Student: The target is a DUF4625 domain-containing protein from Flavobacteriaceae. Its site consists mostly of strands, mixing aromatic, aliphatic and charged side chains.

Target sequence: MKKYLVYLIIFPWIIAFQSCDLNDDNDFSYSFEALEIVDAEFPDSFELGQIYRINVHMNKPGDCHYFEGFDFYRTGETATERTVYAIGSVLNRSDCLSLEGETIIAYFNFEVLFTGTYVFKLYTGTNENGEKEFLIYEVPVITPP

Starting minibinder, 63 residues: MIEMDPIIRKEGDRYDVYVYARYVDDNGEREPSLIHVGPLPTFEDIEKRIEQLKEFLEKLAEQ

Predicted starting complex, target first:
């Protein structure tokens, strides 16, 4: 039914929710992974100088997988290309269950500082040839009249 | 290269830790990222986890 909390990142003034309800004393063995992004809610266009909340949908492969944050960096030669990874962690436990059809939803805030067209490359996985795959979103910037 | 700036808050018997990760190259800084790496019980665990994250992000960024 209802599943997981949406994680907040960026504006660090946080009401740290329930910092730890998972009473997990077994170990601190976590591995990092890049979660599969399956969708993102970009607007049809940006306005220069505005801040947008972008909801991102990720696959949750099992009940030991957690979202930890987004990794952004500028790629390409222009100021308007971004490559985005969803950084997750996976607990090293023997009793983890696989999940099918489950998603994690998280968001980032994005401030539009440049004109032109932004290109967001959101990582979905690496194929068997070692090549990264991405969802591509192009969002033009409209200057206010 | 990635620079890591930790934010560490003690919560009970553990530390809750976030890291600002920034990519810096000859053209200057790239977009900073905020990534959670806690909770962890000791400073030694924090240092290990931050190094683990750095290695992971560097490998992830490779073409």
């Amino acid at each position: 039914m209802k599943k997981y909390l949406v994680y907040l990142i960026i504006f660090p003034w946080i009401i740290a929710f329930q910092s730890c309800d998972l009473n997990d004393d077994n170990d601190f063995s976590y591995s990092f992974e890049a979660l599969e992004i399956v969708d993102a809610e970009f607007p049809d266009s940006f306005e220069l100088g505005q801040i947008y909340r972008i909801n991102v949908h990720m696959n949750k492969p099992g009940d030991c997988h957690y979202f930890e944050g987004f990794d952004f960096y500028r790629t390409g030669e222009t100021a308007t290309e971004r490559t985005v990874y969803a950084i997750g962690s996976v607990l090293n436990r023997s009793d983890c269950l696989s999940l099918e059809g489950e998603t994690i939803i998280a968001y980032f805030n994005f401030e539009v500082l440049f004109t032109g067209t932004y290109v967001f490359k959101l990582y979905t996985g690496t194929n068997e040839n070692g090549e990264k795959e991405f969802l591509i979103y192009e969002v033009p910037v409209i200057t206010p009249p | 290269m990635i620079e890591m700036d930790p934010i560490i808050r003690k919560e009970g018997d553990r530390y809750d830790v976030y890291v600002y990760a920034r990519y810096v190259d000859d053209n200057g800084e790239r977009e900073p990222s905020l990534i959670h790496v806690g909770p962890l019980p000791t400073f030694e665990d924090i240092e290990k986890r931050i190094e683990q994250l750095k290695e992971f992000l560097e490998k992830l960024a490779e073409q």

Tutor: Every structure and binding effect here is computed, and none is measured. Each variant is compared with the baseline, the best design so far. Residues are the binder's unless we call them the target's.

Student: Strand residue Ser33 hydrogen-bonds to target Asp71 and Phe72, and helix residue Gln52 touches target Phe32. How would S33W+Q52Y change engagement?

Tutor: It weakens predicted engagement. Trp33 meets target Gly69, Phe70 and Phe108, and Tyr52 meets target Phe28, Ser31 and Phe32. However, positions 23 and 33 lose their hydrogen bonds to target Asp71, which may outweigh the added packing.

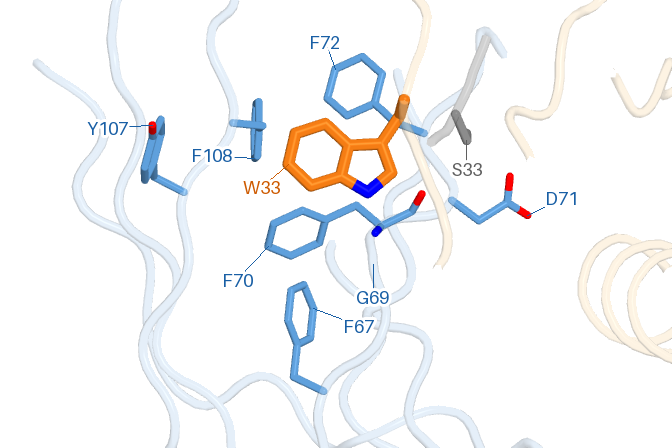
S33W near target Gly69, Phe70, Asp71 and Phe108, with the old side chain gray, the new orange and target residues blue. The close-ups each come from a single predicted structure, whose polar contacts are dashed; the text goes by what most predictions agree on, which may be fewer bonds.

Student: In the helix, Leu57 lies against target Asp71 and Ile87, and Leu60 against target Ala34 and Tyr85. What would you expect from L57F+L60I?

Tutor: Probably much weaker binding. No reliable bound arrangement emerges. The leucines' shape may matter, though neither swap is isolated.

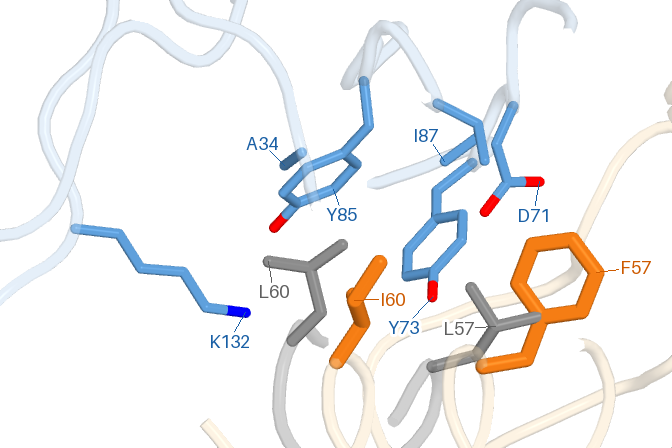
L57F and L60I with target Ala34, Asp71, Tyr85 and Ile87.

Student: Strand residue Ile35 touches target Glu68, Gly69 and Ile87, while helix residue Phe56 covers target Phe32, Glu33, Ala34 and Ile87. Does I35Y+F56R reduce the binder's hold?

Tutor: Yes, the predicted hold falls sharply, and the binder's placement is uncertain. Adding bulk and charge probably disrupts the hydrophobic cluster around target Ile87.

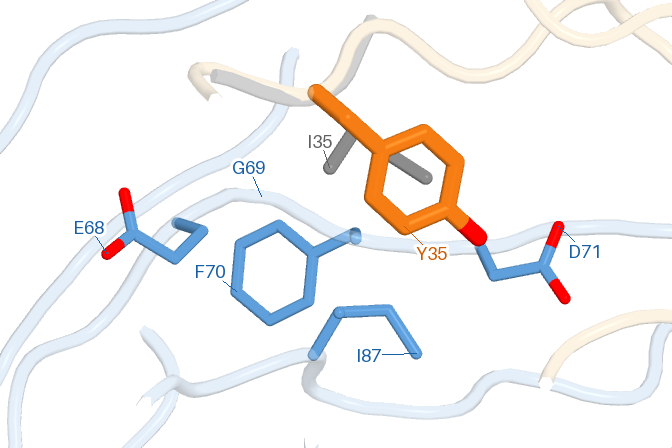
I35Y laid onto the earlier pose, near target Glu68, Gly69 and Ile87.

Student: How would L57Y alone change engagement, where leucine meets target Asp71 and Ile87?

Tutor: It greatly weakens modelled engagement, leaving no convincing complex. Tyrosine's ring may be too bulky for leucine's place.

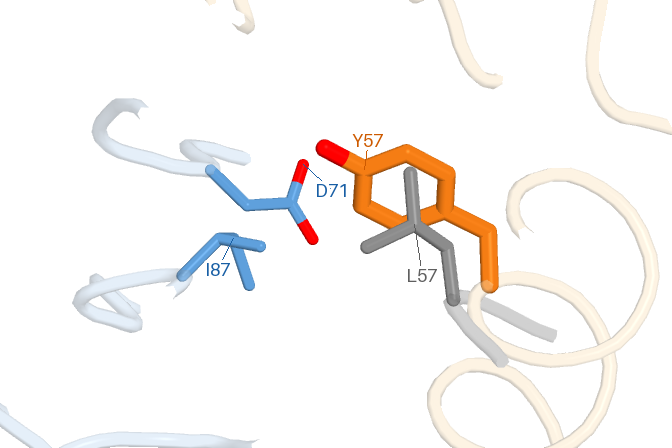
L57Y laid onto the earlier pose, beside target Asp71 and Ile87.

Student: Strand residue Arg14 touches target Phe28, and helix residue Leu53 touches target Phe32. What should R14E+L53M do to binding?

Tutor: Probably little, so the starting design stays. Glu14 has no lasting contact, while Met53 reaches target Phe32 and Ile87. New backbone hydrogen bonds to target Phe72 and Arg74 may offset contacts that Tyr23 loses.

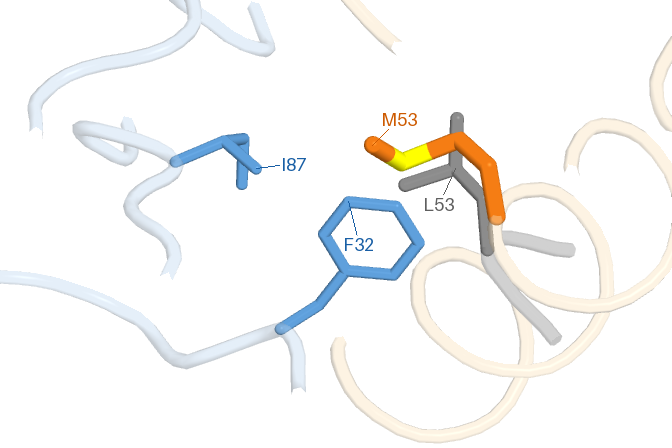
L53M beside target Phe32 and Ile87.

Student: Loop residue Pro41 has no consistent target contact. Does P41M reduce the hold?

Tutor: No, the predicted hold is about the same, and the swap is not kept. Met41 also finds no steady partner, although the binder shifts and trades contacts elsewhere.

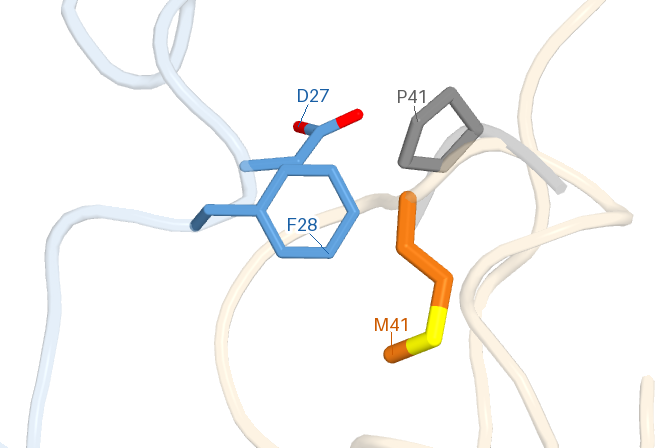
P41M with target Asp27 and Phe28.

Student: Leu53 rests on target Phe32, and Leu57 on target Asp71 and Ile87. How would L53Y+L57R change engagement?

Tutor: Computed engagement weakens. Tyr53 hydrogen-bonds to target Asp71 and Arg57 forms a salt bridge with it, but Tyr23 loses its bond there, and position 57 leaves target Ile87. The new polar contacts seem not to repay those losses.

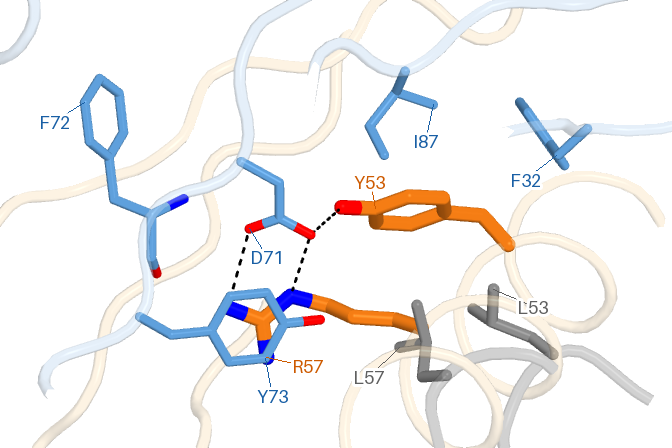
L53Y and L57R with target Phe32, Asp71, Tyr73 and Ile87.

Student: Loop residue Glu31 forms a salt bridge with target Arg82. What do you expect from E31L+L53P, which also replaces the leucine on target Phe32?

Tutor: Probably far weaker binding, with no dependable placement. Leucine cannot form that bridge, and proline tends to break helices, so either could be responsible.

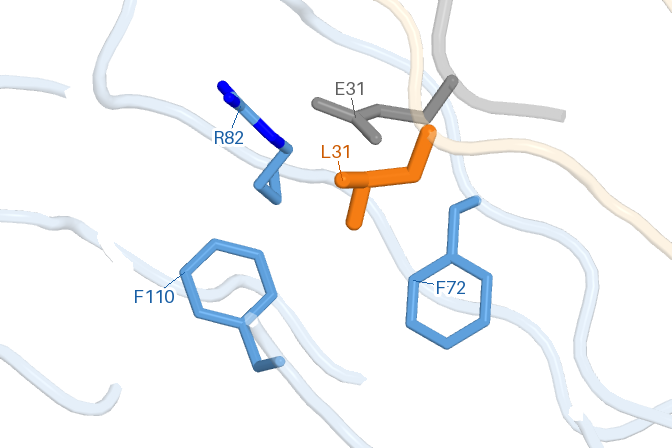
E31L laid onto the earlier pose, near target Phe72, Arg82 and Phe110.

Student: Loop residue Arg30 leans on target Tyr73. Does R30S reduce the hold?

Tutor: No, the predicted hold becomes firmer, and this variant becomes the baseline. Ser30 still touches target Tyr73, so the contacts leave the gain unexplained. Removing positive charge near target Arg74 might help.

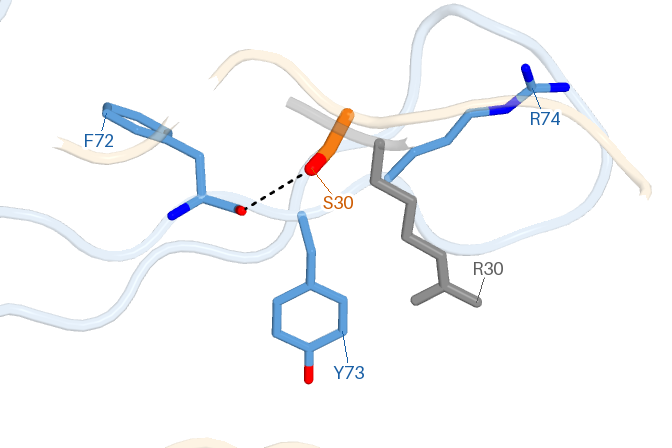
R30S beside target Phe72, Tyr73 and Arg74.

Student: In the helix, Gln52 touches target Phe32, and Ala61 grazes target Tyr73 and Lys132. How would Q52I+A61F change engagement?

Tutor: It greatly weakens predicted engagement. Ile52 meets target Phe32 and Phe61 meets target Tyr73, but the binder shifts and Ile35 loses target Gly69. The added ring might push it out of place, though either swap could contribute.

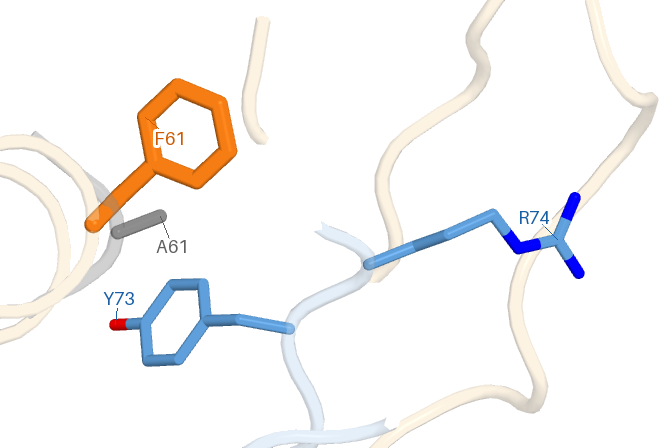
A61F near target Tyr73 and Arg74.

Student: Loop residue Val37 brushes target Tyr30 and Phe32. Leu60 rests on target Tyr85, its backbone bonding to target Tyr85 and Lys132. What would you expect from V37F+L60Y?

Tutor: Probably much weaker binding. There is no trustworthy complex to inspect, but the larger rings may crowd the interface.

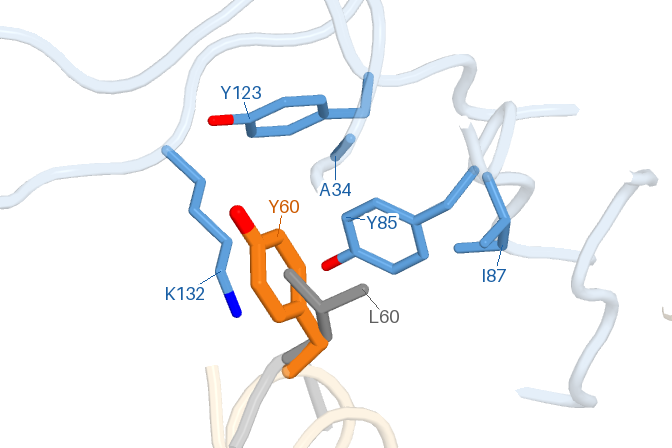
L60Y laid onto the earlier pose, near target Ala34, Tyr85 and Lys132.

Student: Strand residue Tyr23 hydrogen-bonds to target Asp71 and touches target Phe72 and Tyr73. The backbone of loop residue Asn27 bonds to target Arg74. Does Y23H+N27R reduce the hold?

Tutor: No, the modelled hold is firmer, and both swaps join R30S in the baseline. His23 keeps the bond to target Asp71 and the packing against target Tyr73. Arg27 lies along target Arg74 despite their like charges, and bonds to the backbone of target Gly76. That reach may help, but neither swap can be credited alone.

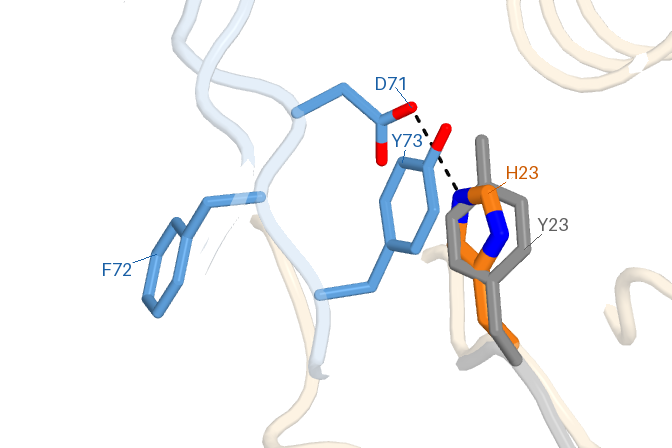
Y23H beside target Asp71, Phe72 and Tyr73.

Student: With Arg27 on target Arg74 and Gly76, and Leu57 on target Asp71 and Ile87, how would R27K+L57F change engagement?

Tutor: Predicted engagement weakens. Both new residues keep those partners, but packing is lost between His23 and target Asp71, and between Leu60 and target Ala34, despite gains elsewhere. Phe57 may be displacing its neighbors.

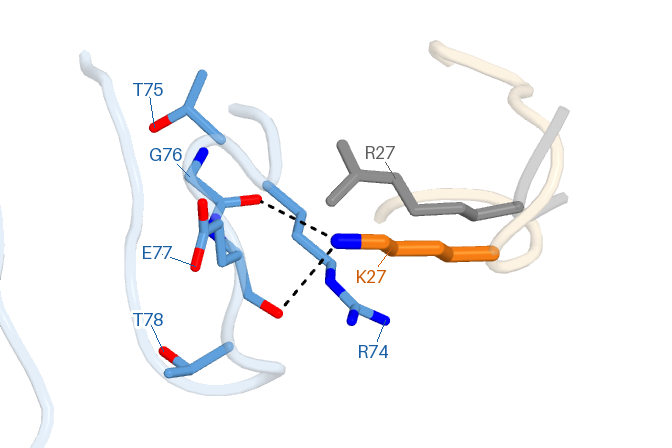
R27K near target Arg74, Gly76 and Glu77.

Student: R27K+D45L replaces that same arginine, plus helix residue Asp45, which lacks a steady target contact. What should happen to binding?

Tutor: Probably little, so the baseline stands. Lys27 now forms a salt bridge with target Glu77, and Leu45 stays unengaged. Lysine seems tolerated, which points to L57F in the previous variant.

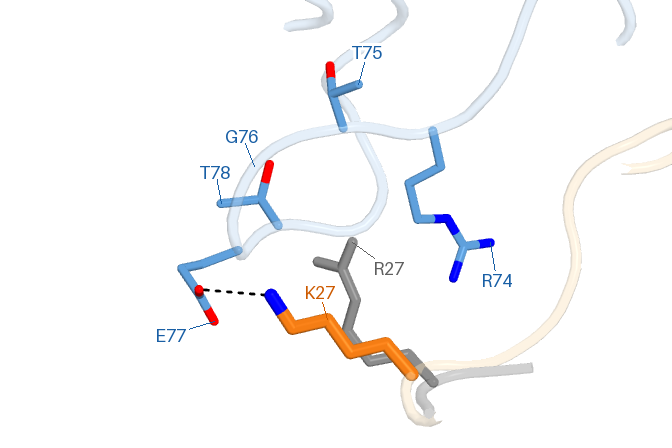
R27K with the target's stretch from Arg74 to Thr78.

Student: Helix residue Arg49 lies against target Tyr30 and Phe32, hydrogen-bonding to the former's backbone. Does R49I reduce the hold?

Tutor: Yes, the predicted hold is reduced. Ile49 keeps the packing, but its side chain cannot hydrogen-bond, and Glu31 loses its bridge to target Arg82. A new bond from Gly38 to target Tyr30 apparently fails to compensate.

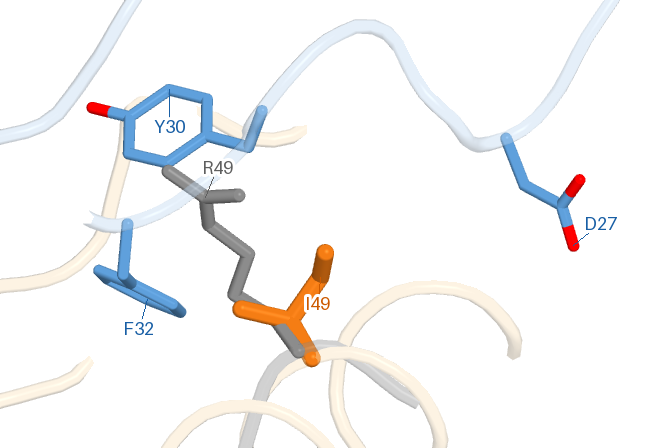
R49I near target Tyr30 and Phe32, with the old binder laid onto the new pose.

Student: Strand residue His36 bonds to target Glu68 through both backbone and side chain. What would you expect from H36R?

Tutor: Probably no real change in binding, so histidine stays. Arg36 loses the side-chain bond but keeps the packing and backbone pairing, suggesting that those matter more.

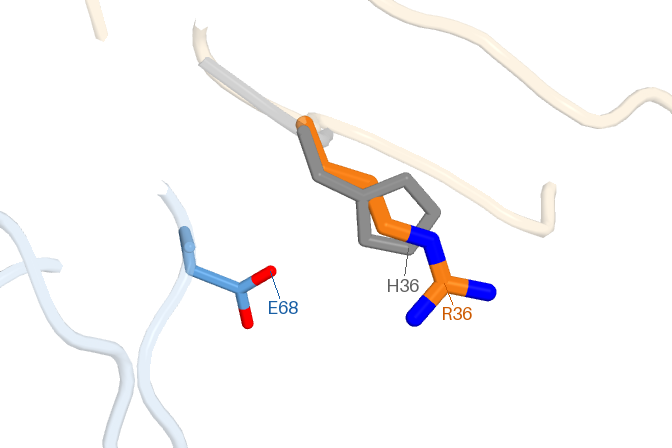
H36R beside target Glu68, with the old binder laid onto the new pose.

Student: Ile35 sits against target Glu68, Gly69 and Ile87. Does I35M loosen the hold?

Tutor: Yes, the computed hold is reduced. Met35 touches the same residues, so the contacts offer no explanation. Branched isoleucine may suit a strand better than flexible methionine.

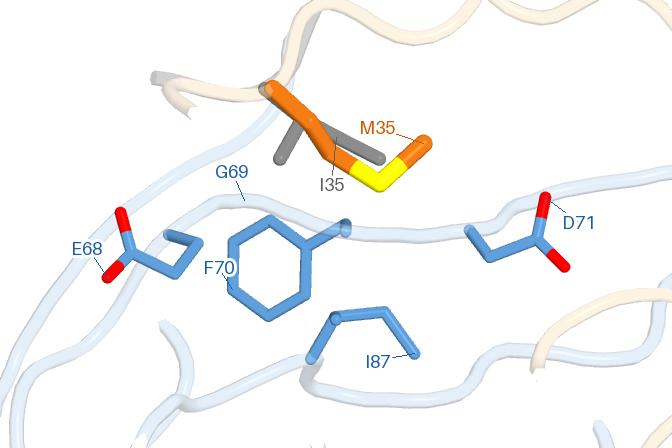
I35M beside target Glu68, Gly69 and Ile87.

Student: Which design is best overall?

Tutor: The one carrying Y23H+N27R+R30S, which is predicted to bind far better than the start.

Its sequence: MIEMDPIIRKEGDRYDVYVYARHVDDRGESEPSLIHVGPLPTFEDIEKRIEQLKEFLEKLAEQ

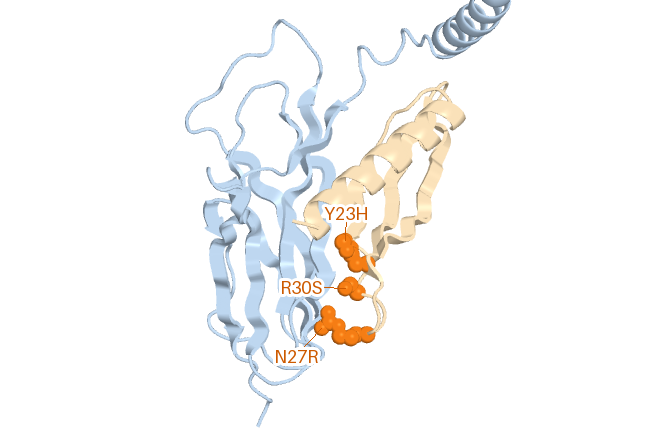
The final complex, target pale blue and binder pale orange, with side chains that differ from the start as orange spheres.

Student: What does this target want from a binder?

Tutor: The predictions favor a closely fitted hydrophobic center, with Ile35, Leu53, Phe56, Leu57 and Leu60 covering target Phe32, Ala34, Tyr85 and Ile87. Around it they favor polar partners: His23 and small Ser33 for target Asp71, acidic Glu31 for target Arg82, Arg49 for the backbone of target Tyr30, and backbone pairing between position 36 and target Glu68. In the loop, they prefer serine to arginine at 30 and accept a long, basic side chain at 27.

They disfavor aromatics at 57, methionine at 35 and isoleucine at 49. Less certainly, since the swaps come in pairs, they warn against proline in the helix, extra bulk or charge in the hydrophobic center, and new contacts that cost the existing hydrogen bonds to target Asp71.